Side-chain requirements of a minibinder for a bacterial N-acetyltransferase

The target was the [ribosomal protein bS18]-alanine N-acetyltransferase from Lachnospiraceae, with the sequence: MEPFIKIRFMEQKDIEQVVKIEQECFSVPWSQKSFEDALLYDTYQFLVAEDENQLLGYIGIIITGTEADITNVAVYSQHRKKGIGQRLVSAALEQVQKQKVEVIFLEVRKSNEKAIRLYKKFQFYPISVRKNYYQSPIEDAIIMSADLSTRKTK

The starting design was an 88-residue minibinder: MSEEKRKSLISIKEILEMLAKAVKRDFEPENVEPFLPVLYRRLVYMREERKKFKEFVRKALEEIIKNASNPEHVKIIRDFLKDIEELE

Modelled complex:
Amino acid sequence: MEPFIKIRFMEQKDIEQVVKIEQECFSVPWSQKSFEDALLYDTYQFLVAEDENQLLGYIGIIITGTEADITNVAVYSQHRKKGIGQRLVSAALEQVQKQKVEVIFLEVRKSNEKAIRLYKKFQFYPISVRKNYYQSPIEDAIIMSADLSTRKTK
Amino acid sequence: MSEEKRKSLISIKEILEMLAKAVKRDFEPENVEPFLPVLYRRLVYMREERKKFKEFVRKALEEIIKNASNPEHVKIIRDFLKDIEELE
């Protein structure tokens, strides 16, 4: 693969493309205004995967104290199976480690075996289940966490 | 105050400030949706003050959905409010 995929912070100029990714990936997508508003607050941190001005995917993170949550990982269907999701998760973990986060959480559909395998590669492990967390269809969520407290930041 | 309680209180303050800003700025429900798992986790670990925190969270979220544009996002928030009622 020749393209040089770059992972960087989302900027306001990206939001038009981000909304298109959002609409493809989610049945209840965020609006453009909601992304614009979220970028105004330091608690939200979004990273984008880009290849020559084309956005391929994004990841959302929130940081609250010494905890963080991965909120969304979205990759255009035509760009899946190219390791973009893995690169986004890796970059998010590096980012939160720089900010002295001790533990990071996420939720995932119980049936989403691919995502669960990916998260386990990054040392996320199941810690609980929330029944009927997801809708359309109704499905349990597995809550996963990764312990970052023993890692050193540079 | 123990170090564990101090860390928990700092995290709660950040969440409360985010909710207050969301209400003040008339944010749409989707701007608070990513925090719902954080709110739930904090409520599960809170033993004291849970009633006050639930009350604040309920009031803030009800204000946010009051004039929301998208009923599907309103439903997400209302489902969360039902979930935290079960936590007693």

The site spanned a target helix bearing Ser34, Asp37 and Tyr41, and strands bearing acidic Glu67, Asp69 and Glu107, hydrophobic Ile62, Phe105 and Ile143, and basic Arg130. The binder's second helix supplied most of the starting contacts, flanked by its first and fourth. All structures and outcomes here were computed, with predicted interface quality rather than an assay deciding each result. Every step mutated the best design so far, termed the template.

The first step changed Glu72 to Phe in the binder's fourth helix, and predicted affinity fell relative to the template. The glutamate had rested against target Val28, whereas the ring found no stable partner, and binder His73 lost its hydrogen bond to the backbone of target Pro29. Extra hydrophobic bulk apparently did not suit this spot.

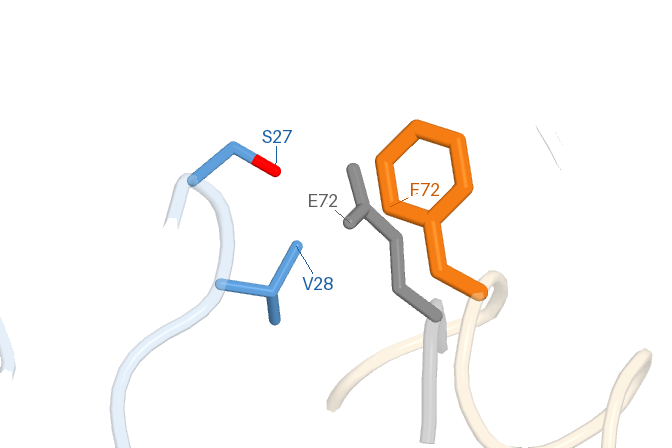
Glu72 to Phe near target Ser27 and Val28, with the old side chain gray, the new one orange and target residues blue. These views use one predicted model apiece and draw its polar contacts as dashes; only those that persist from model to model count as bonds in the text.

With Glu72 to Arg, the modelled interaction was disfavoured. Arginine kept the contact with target Val28 and added a hydrogen bond to the backbone of target Ser27, so the contacts did not explain the decline. Glu72 stayed.

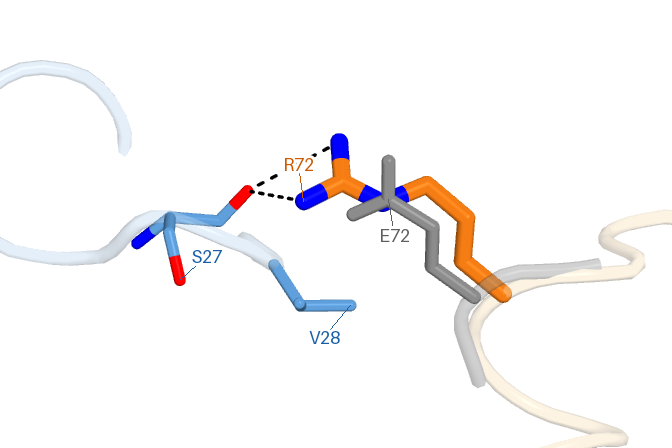
Glu72 to Arg near target Ser27 and Val28.

After Pro37 to Gln, Arg42 to Phe and Glu72 to Pro together, the binder showed a large predicted loss in affinity. It could no longer be placed reliably on the target. Pro37 had lain against target Glu107, and Arg42 had formed a salt bridge with target Glu67. Removing that charge or putting proline into the fourth helix could each have done harm, but their effects were not separated.

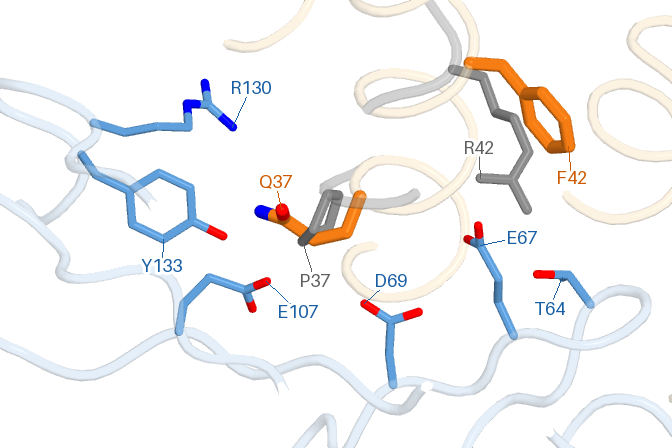
Pro37 to Gln and Arg42 to Phe, overlaid on the earlier pose, with target Glu67, Glu107 and Arg130.

Phe35 to Ala, in the second helix, was a major predicted setback. The ring had covered target Thr43, Tyr44, Ile62 and Thr64, and without it no dependable binding mode emerged. A methyl group was probably too small to fill this largely nonpolar patch.

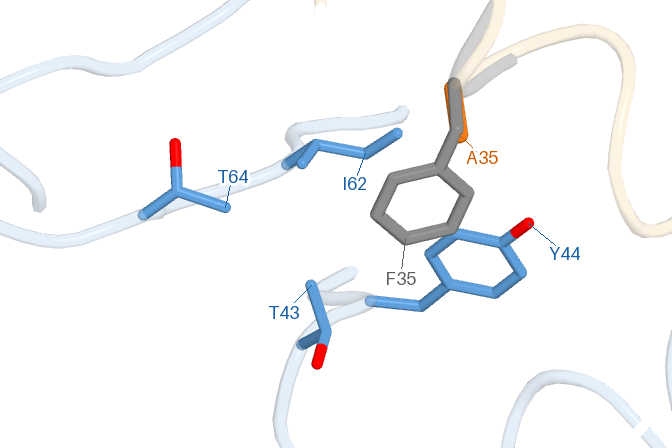
Phe35 to Ala with target Thr43, Tyr44, Ile62 and Thr64.

For Phe35 to Met, predicted affinity stayed about level. Methionine only grazed target Tyr44 and Ile62, while binder Met18 gained a backbone hydrogen bond to target Tyr41. Taken with the alanine result, this suggested a need for hydrophobic bulk, though not necessarily a ring. The template kept Phe35.

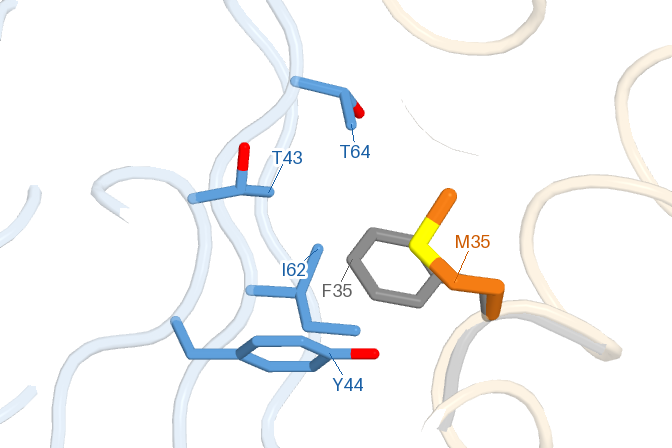
Phe35 to Met with target Thr43, Tyr44, Ile62 and Thr64.

Under Arg41 to Phe, also in the second helix, the computed interaction was favoured. Arginine had paired with target Glu67 and Asp69 and leaned on Phe105. The ring gave up the salt bridges but spread across target Phe105, Leu106, Glu107 and Ile143. Binder Ser8 and Ser11 gained hydrogen bonds to target Glu67 and Thr64 respectively, although Pro34 and Pro37 lost some packing. Wider coverage of the strands and a better-seated first helix may have outweighed the lost charge pairs. This variant became the template.

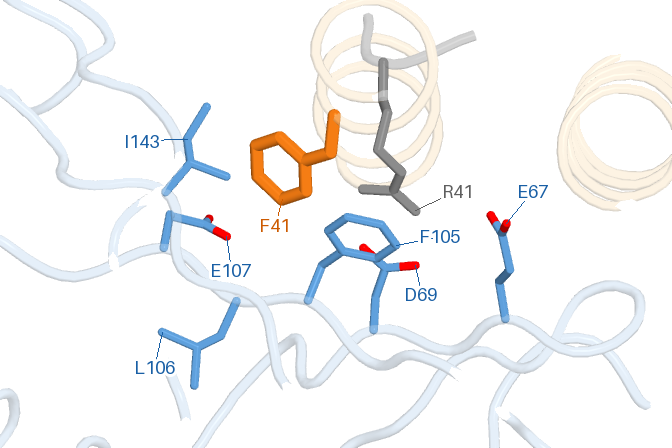
Arg41 to Phe with target Glu67, Asp69, Phe105, Leu106, Glu107 and Ile143.

Combining Ile15 to Val with Phe41 to Arg brought a large loss in predicted affinity. Valine, in the first helix, still met target Thr64, and arginine resumed its original salt bridges, but the hydrogen bonds from binder Ser8 and Ser11 disappeared. The preceding gain seemed to have been undone, and the valine's share in the loss was unclear.

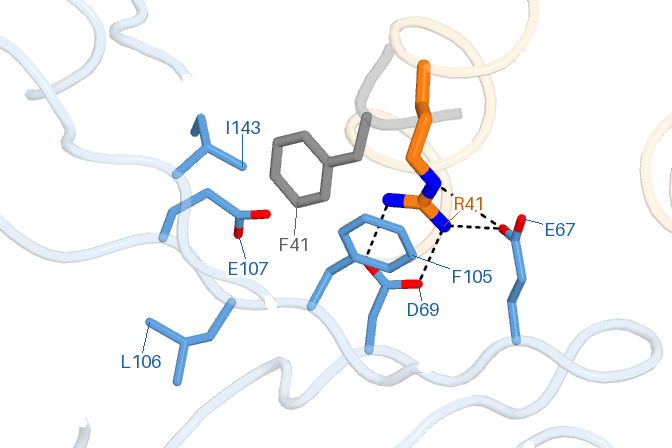
Phe41 to Arg with target Glu67, Asp69, Phe105 and Ile143.

Phe27 to Leu, in the loop before the second helix, was a predicted improvement. In the template the ring touched only target Tyr41, whereas leucine reached Asp37 as well. The smaller, branched side chain probably fitted the surface of this target helix more closely, and it was carried forward.

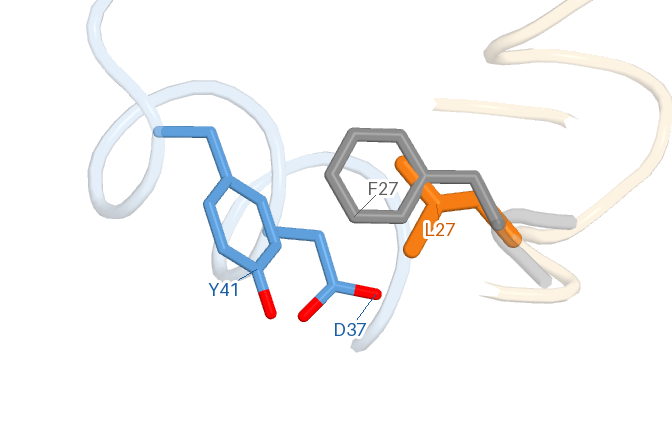
Phe27 to Leu with target Asp37 and Tyr41.

For Ser11 to Tyr, Leu27 to His and Val44 to Phe together, predicted affinity fell sharply. The complex had no well-defined arrangement. Ser11 had been hydrogen-bonded to target Thr64, Leu27 had sat against target Asp37 and Tyr41, and Val44 against target Ile127 and Ser128. Rings may have crowded these close contacts, though no single mutation could be blamed.

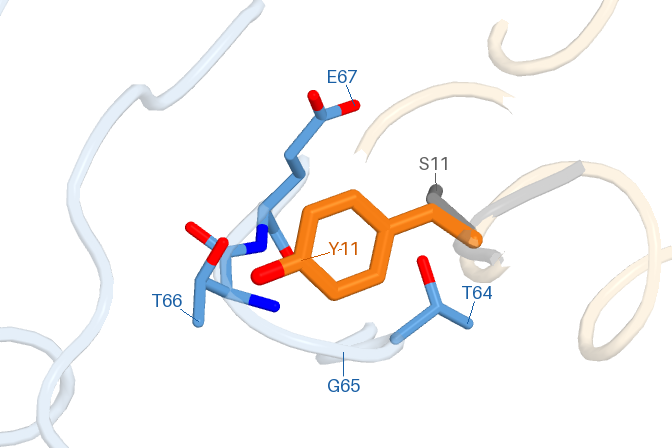
Ser11 to Tyr, overlaid on the earlier pose, with target Thr64, Gly65, Thr66 and Glu67.

With Ser8 to Thr and Phe41 to Arg, the modelled interaction was favoured, and both mutations entered the template. Threonine kept the hydrogen bond to target Glu67 and added packing against it, plausibly through its extra methyl group. Arginine now bridged to target Asp69 and Glu107 while lying along Phe105 and Ile143, combining charge pairing with much of the coverage the ring had provided. Its worth thus seemed to depend on its surroundings and placement, although neither mutation was isolated here.

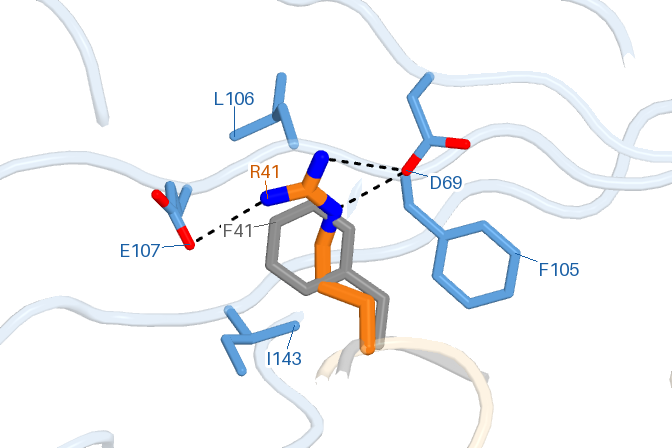
Phe41 to Arg with target Asp69, Phe105, Leu106, Glu107 and Ile143.

After Ile15 to Thr, Pro37 to Ser and Asp83 to Glu, the binder showed a predicted gain in affinity, and all three were kept. Proline had only brushed the target, whereas the serine hydroxyl formed hydrogen bonds with target Arg130 and Tyr133. Binder Glu33 also engaged that tyrosine. Glu83, in the fourth helix, preserved the salt bridge to target Arg130. Meanwhile Thr15 made lighter contact with target Thr64 than isoleucine had, and binder Tyr45 left target Val103. The new polar network was a plausible cause, but the gain belonged to the set.

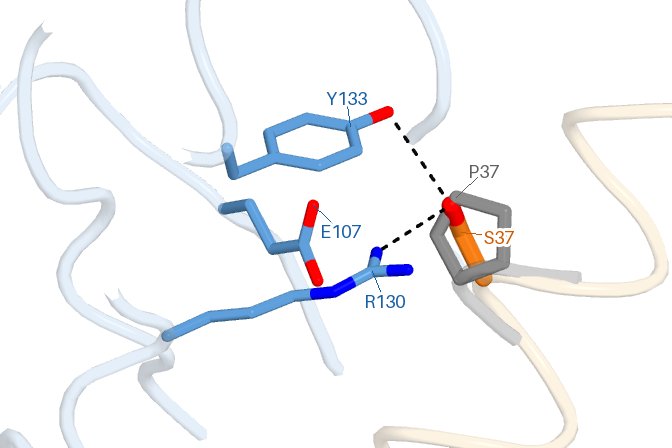
Pro37 to Ser with target Glu107, Arg130 and Tyr133.

Leu27 to Met, Arg41 to Pro and Arg42 to Glu together were a severe predicted setback. No reliable complex was obtained. Besides replacing the leucine beside target Asp37 and Tyr41, this step removed both arginines facing target Glu67, Asp69 and Glu107. Proline may have distorted the helix, and glutamate would be expected to repel that acidic surface, though neither was tested alone.

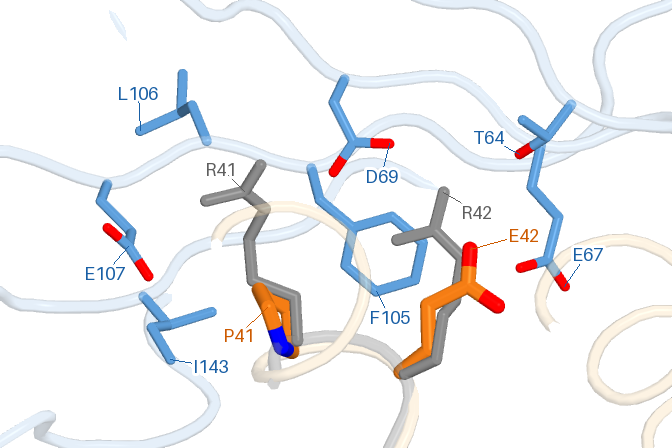
Arg41 to Pro and Arg42 to Glu, overlaid on the earlier pose, with target Glu67, Asp69, Phe105 and Glu107.

For Glu33 to Thr with Tyr40 to Met, both in the second helix, predicted affinity held roughly steady. Threonine lost the hydrogen bond to target Tyr133, and methionine kept the contact with target Arg130 but not Ile143. The lost contacts seemed dispensable, and the template was unchanged.

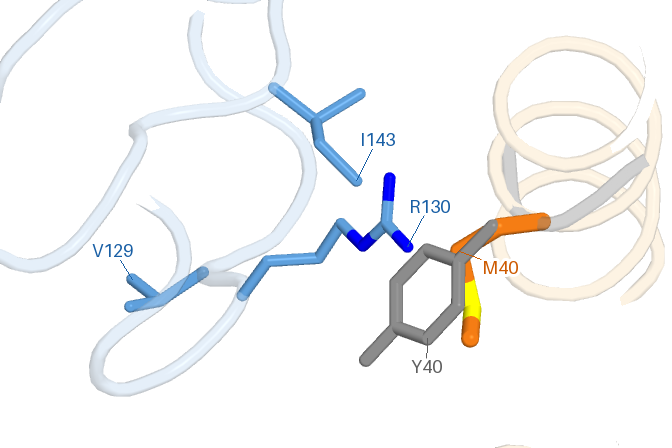
Tyr40 to Met with target Val129, Arg130 and Ile143.

Under Phe80 to Trp, in the fourth helix, the computed interaction was essentially unaffected. Either ring merely skimmed target Arg130, suggesting that the position was too peripheral for size to help. Binder Val44 gained contact with target Ile127 and Arg41 lost contact with target Leu106. Phe80 was retained.

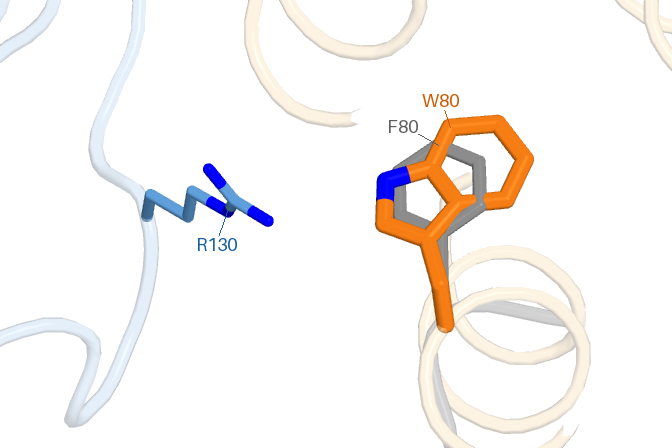
Phe80 to Trp with target Arg130.

When Arg41 to Phe was tried on this template, the binder showed near parity in predicted affinity. The ring covered target Phe105, Leu106, Glu107 and Ile143, all of which arginine now reached, and gave up the salt bridges. Elsewhere, binder Glu33 released target Tyr133, while Asn31 and Phe35 engaged target Tyr44. Phenylalanine perhaps helped only where arginine covered the strands poorly, and Arg41 stayed.

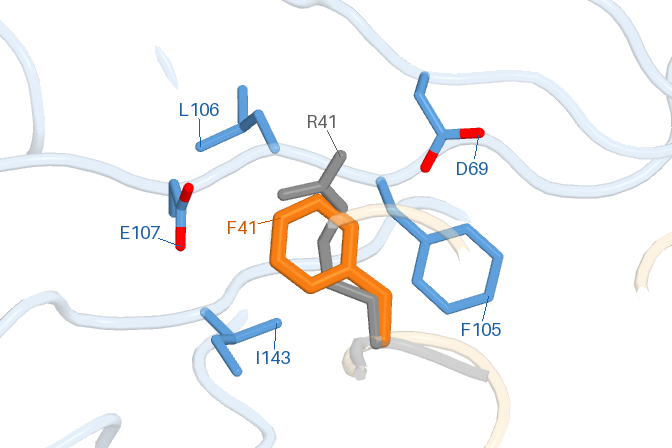
Arg41 to Phe with target Asp69, Phe105, Leu106, Glu107 and Ile143.

Asn31 to Leu, early in the second helix, was predicted to be a neutral change. Leucine exchanged a hydrogen bond to the backbone of target Ser34 for broader packing that took in target Trp30 and Tyr44, with a backbone hydrogen bond to the latter. The trade appeared even, and it was not adopted.

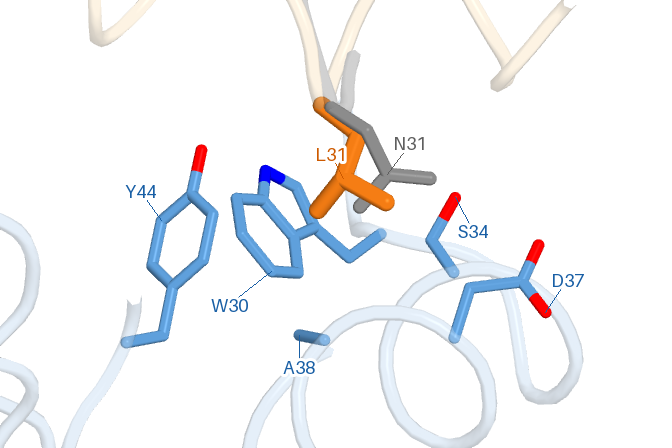
Asn31 to Leu with target Trp30, Ser34 and Tyr44.

For Asn31 to His, Pro34 to Thr and Met46 to Leu together, predicted affinity remained about level. Histidine kept the bond to target Ser34, added one to Tyr44 and touched Trp30 and Ala38. Threonine met target Tyr44 as proline had, and loop position 46 made no lasting contact with either side chain. Binder Glu30 and Glu33 lost hydrogen bonds to target Ser31 and Tyr133 respectively, possibly cancelling the gains. The template stood.

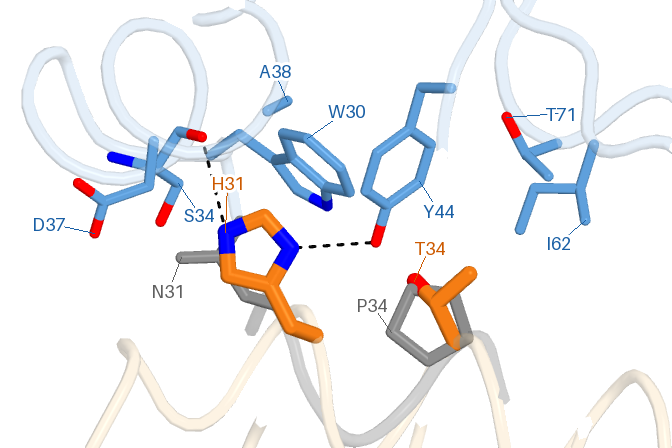
Asn31 to His and Pro34 to Thr with target Trp30, Ser34, Ala38 and Tyr44.

The best design therefore carried Ser8 to Thr, Ile15 to Thr, Phe27 to Leu, Pro37 to Ser and Asp83 to Glu, with Arg41 restored. It was predicted to bind far better than the starting design, through a confidently modelled interface, and had the sequence: MSEEKRKTLISIKETLEMLAKAVKRDLEPENVEPFLSVLYRRLVYMREERKKFKEFVRKALEEIIKNASNPEHVKIIRDFLKEIEELE

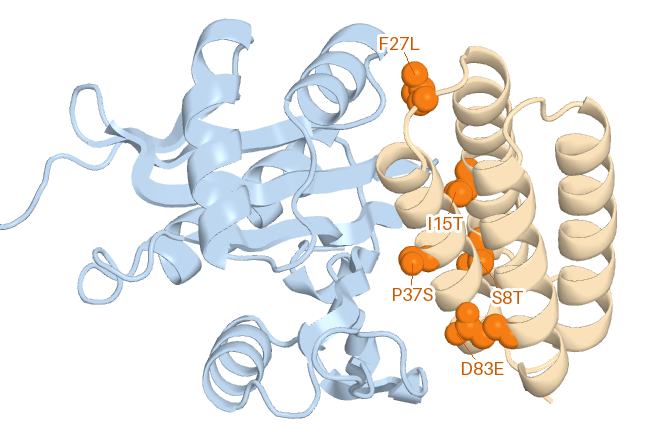
The final complex, with the target pale blue, the binder pale orange and side chains differing from the start as orange spheres.

Overall, the predictions favoured a second helix that matched both the nonpolar and the acidic parts of the target. Binder position 35 needed a large hydrophobic side chain, Phe or Met, near target Ile62. Position 41 was best served by Phe or a well-placed Arg reaching across target Phe105 and Ile143, with Arg42 alongside to pair with target Glu67 and Asp69. Leucine was preferred to phenylalanine at position 27, against target Asp37 and Tyr41. The best design also placed small hydroxyl side chains at positions 8, 11 and 37, facing target Glu67, Thr64 and the Arg130 and Tyr133 pair respectively, and an acid at 83 opposite target Arg130, though these were never varied singly.

Positions 31, 33, 34, 40, 46 and 80 tolerated the mutations tried without predicted benefit. The predictions argued against Ala at 35 and Phe or Arg at 72. Less certainly, since the evidence came from combined mutations, they also argued against losing the positive charge at 42, introducing proline at 41 or 72, and crowding positions 11 and 44 with aromatic rings.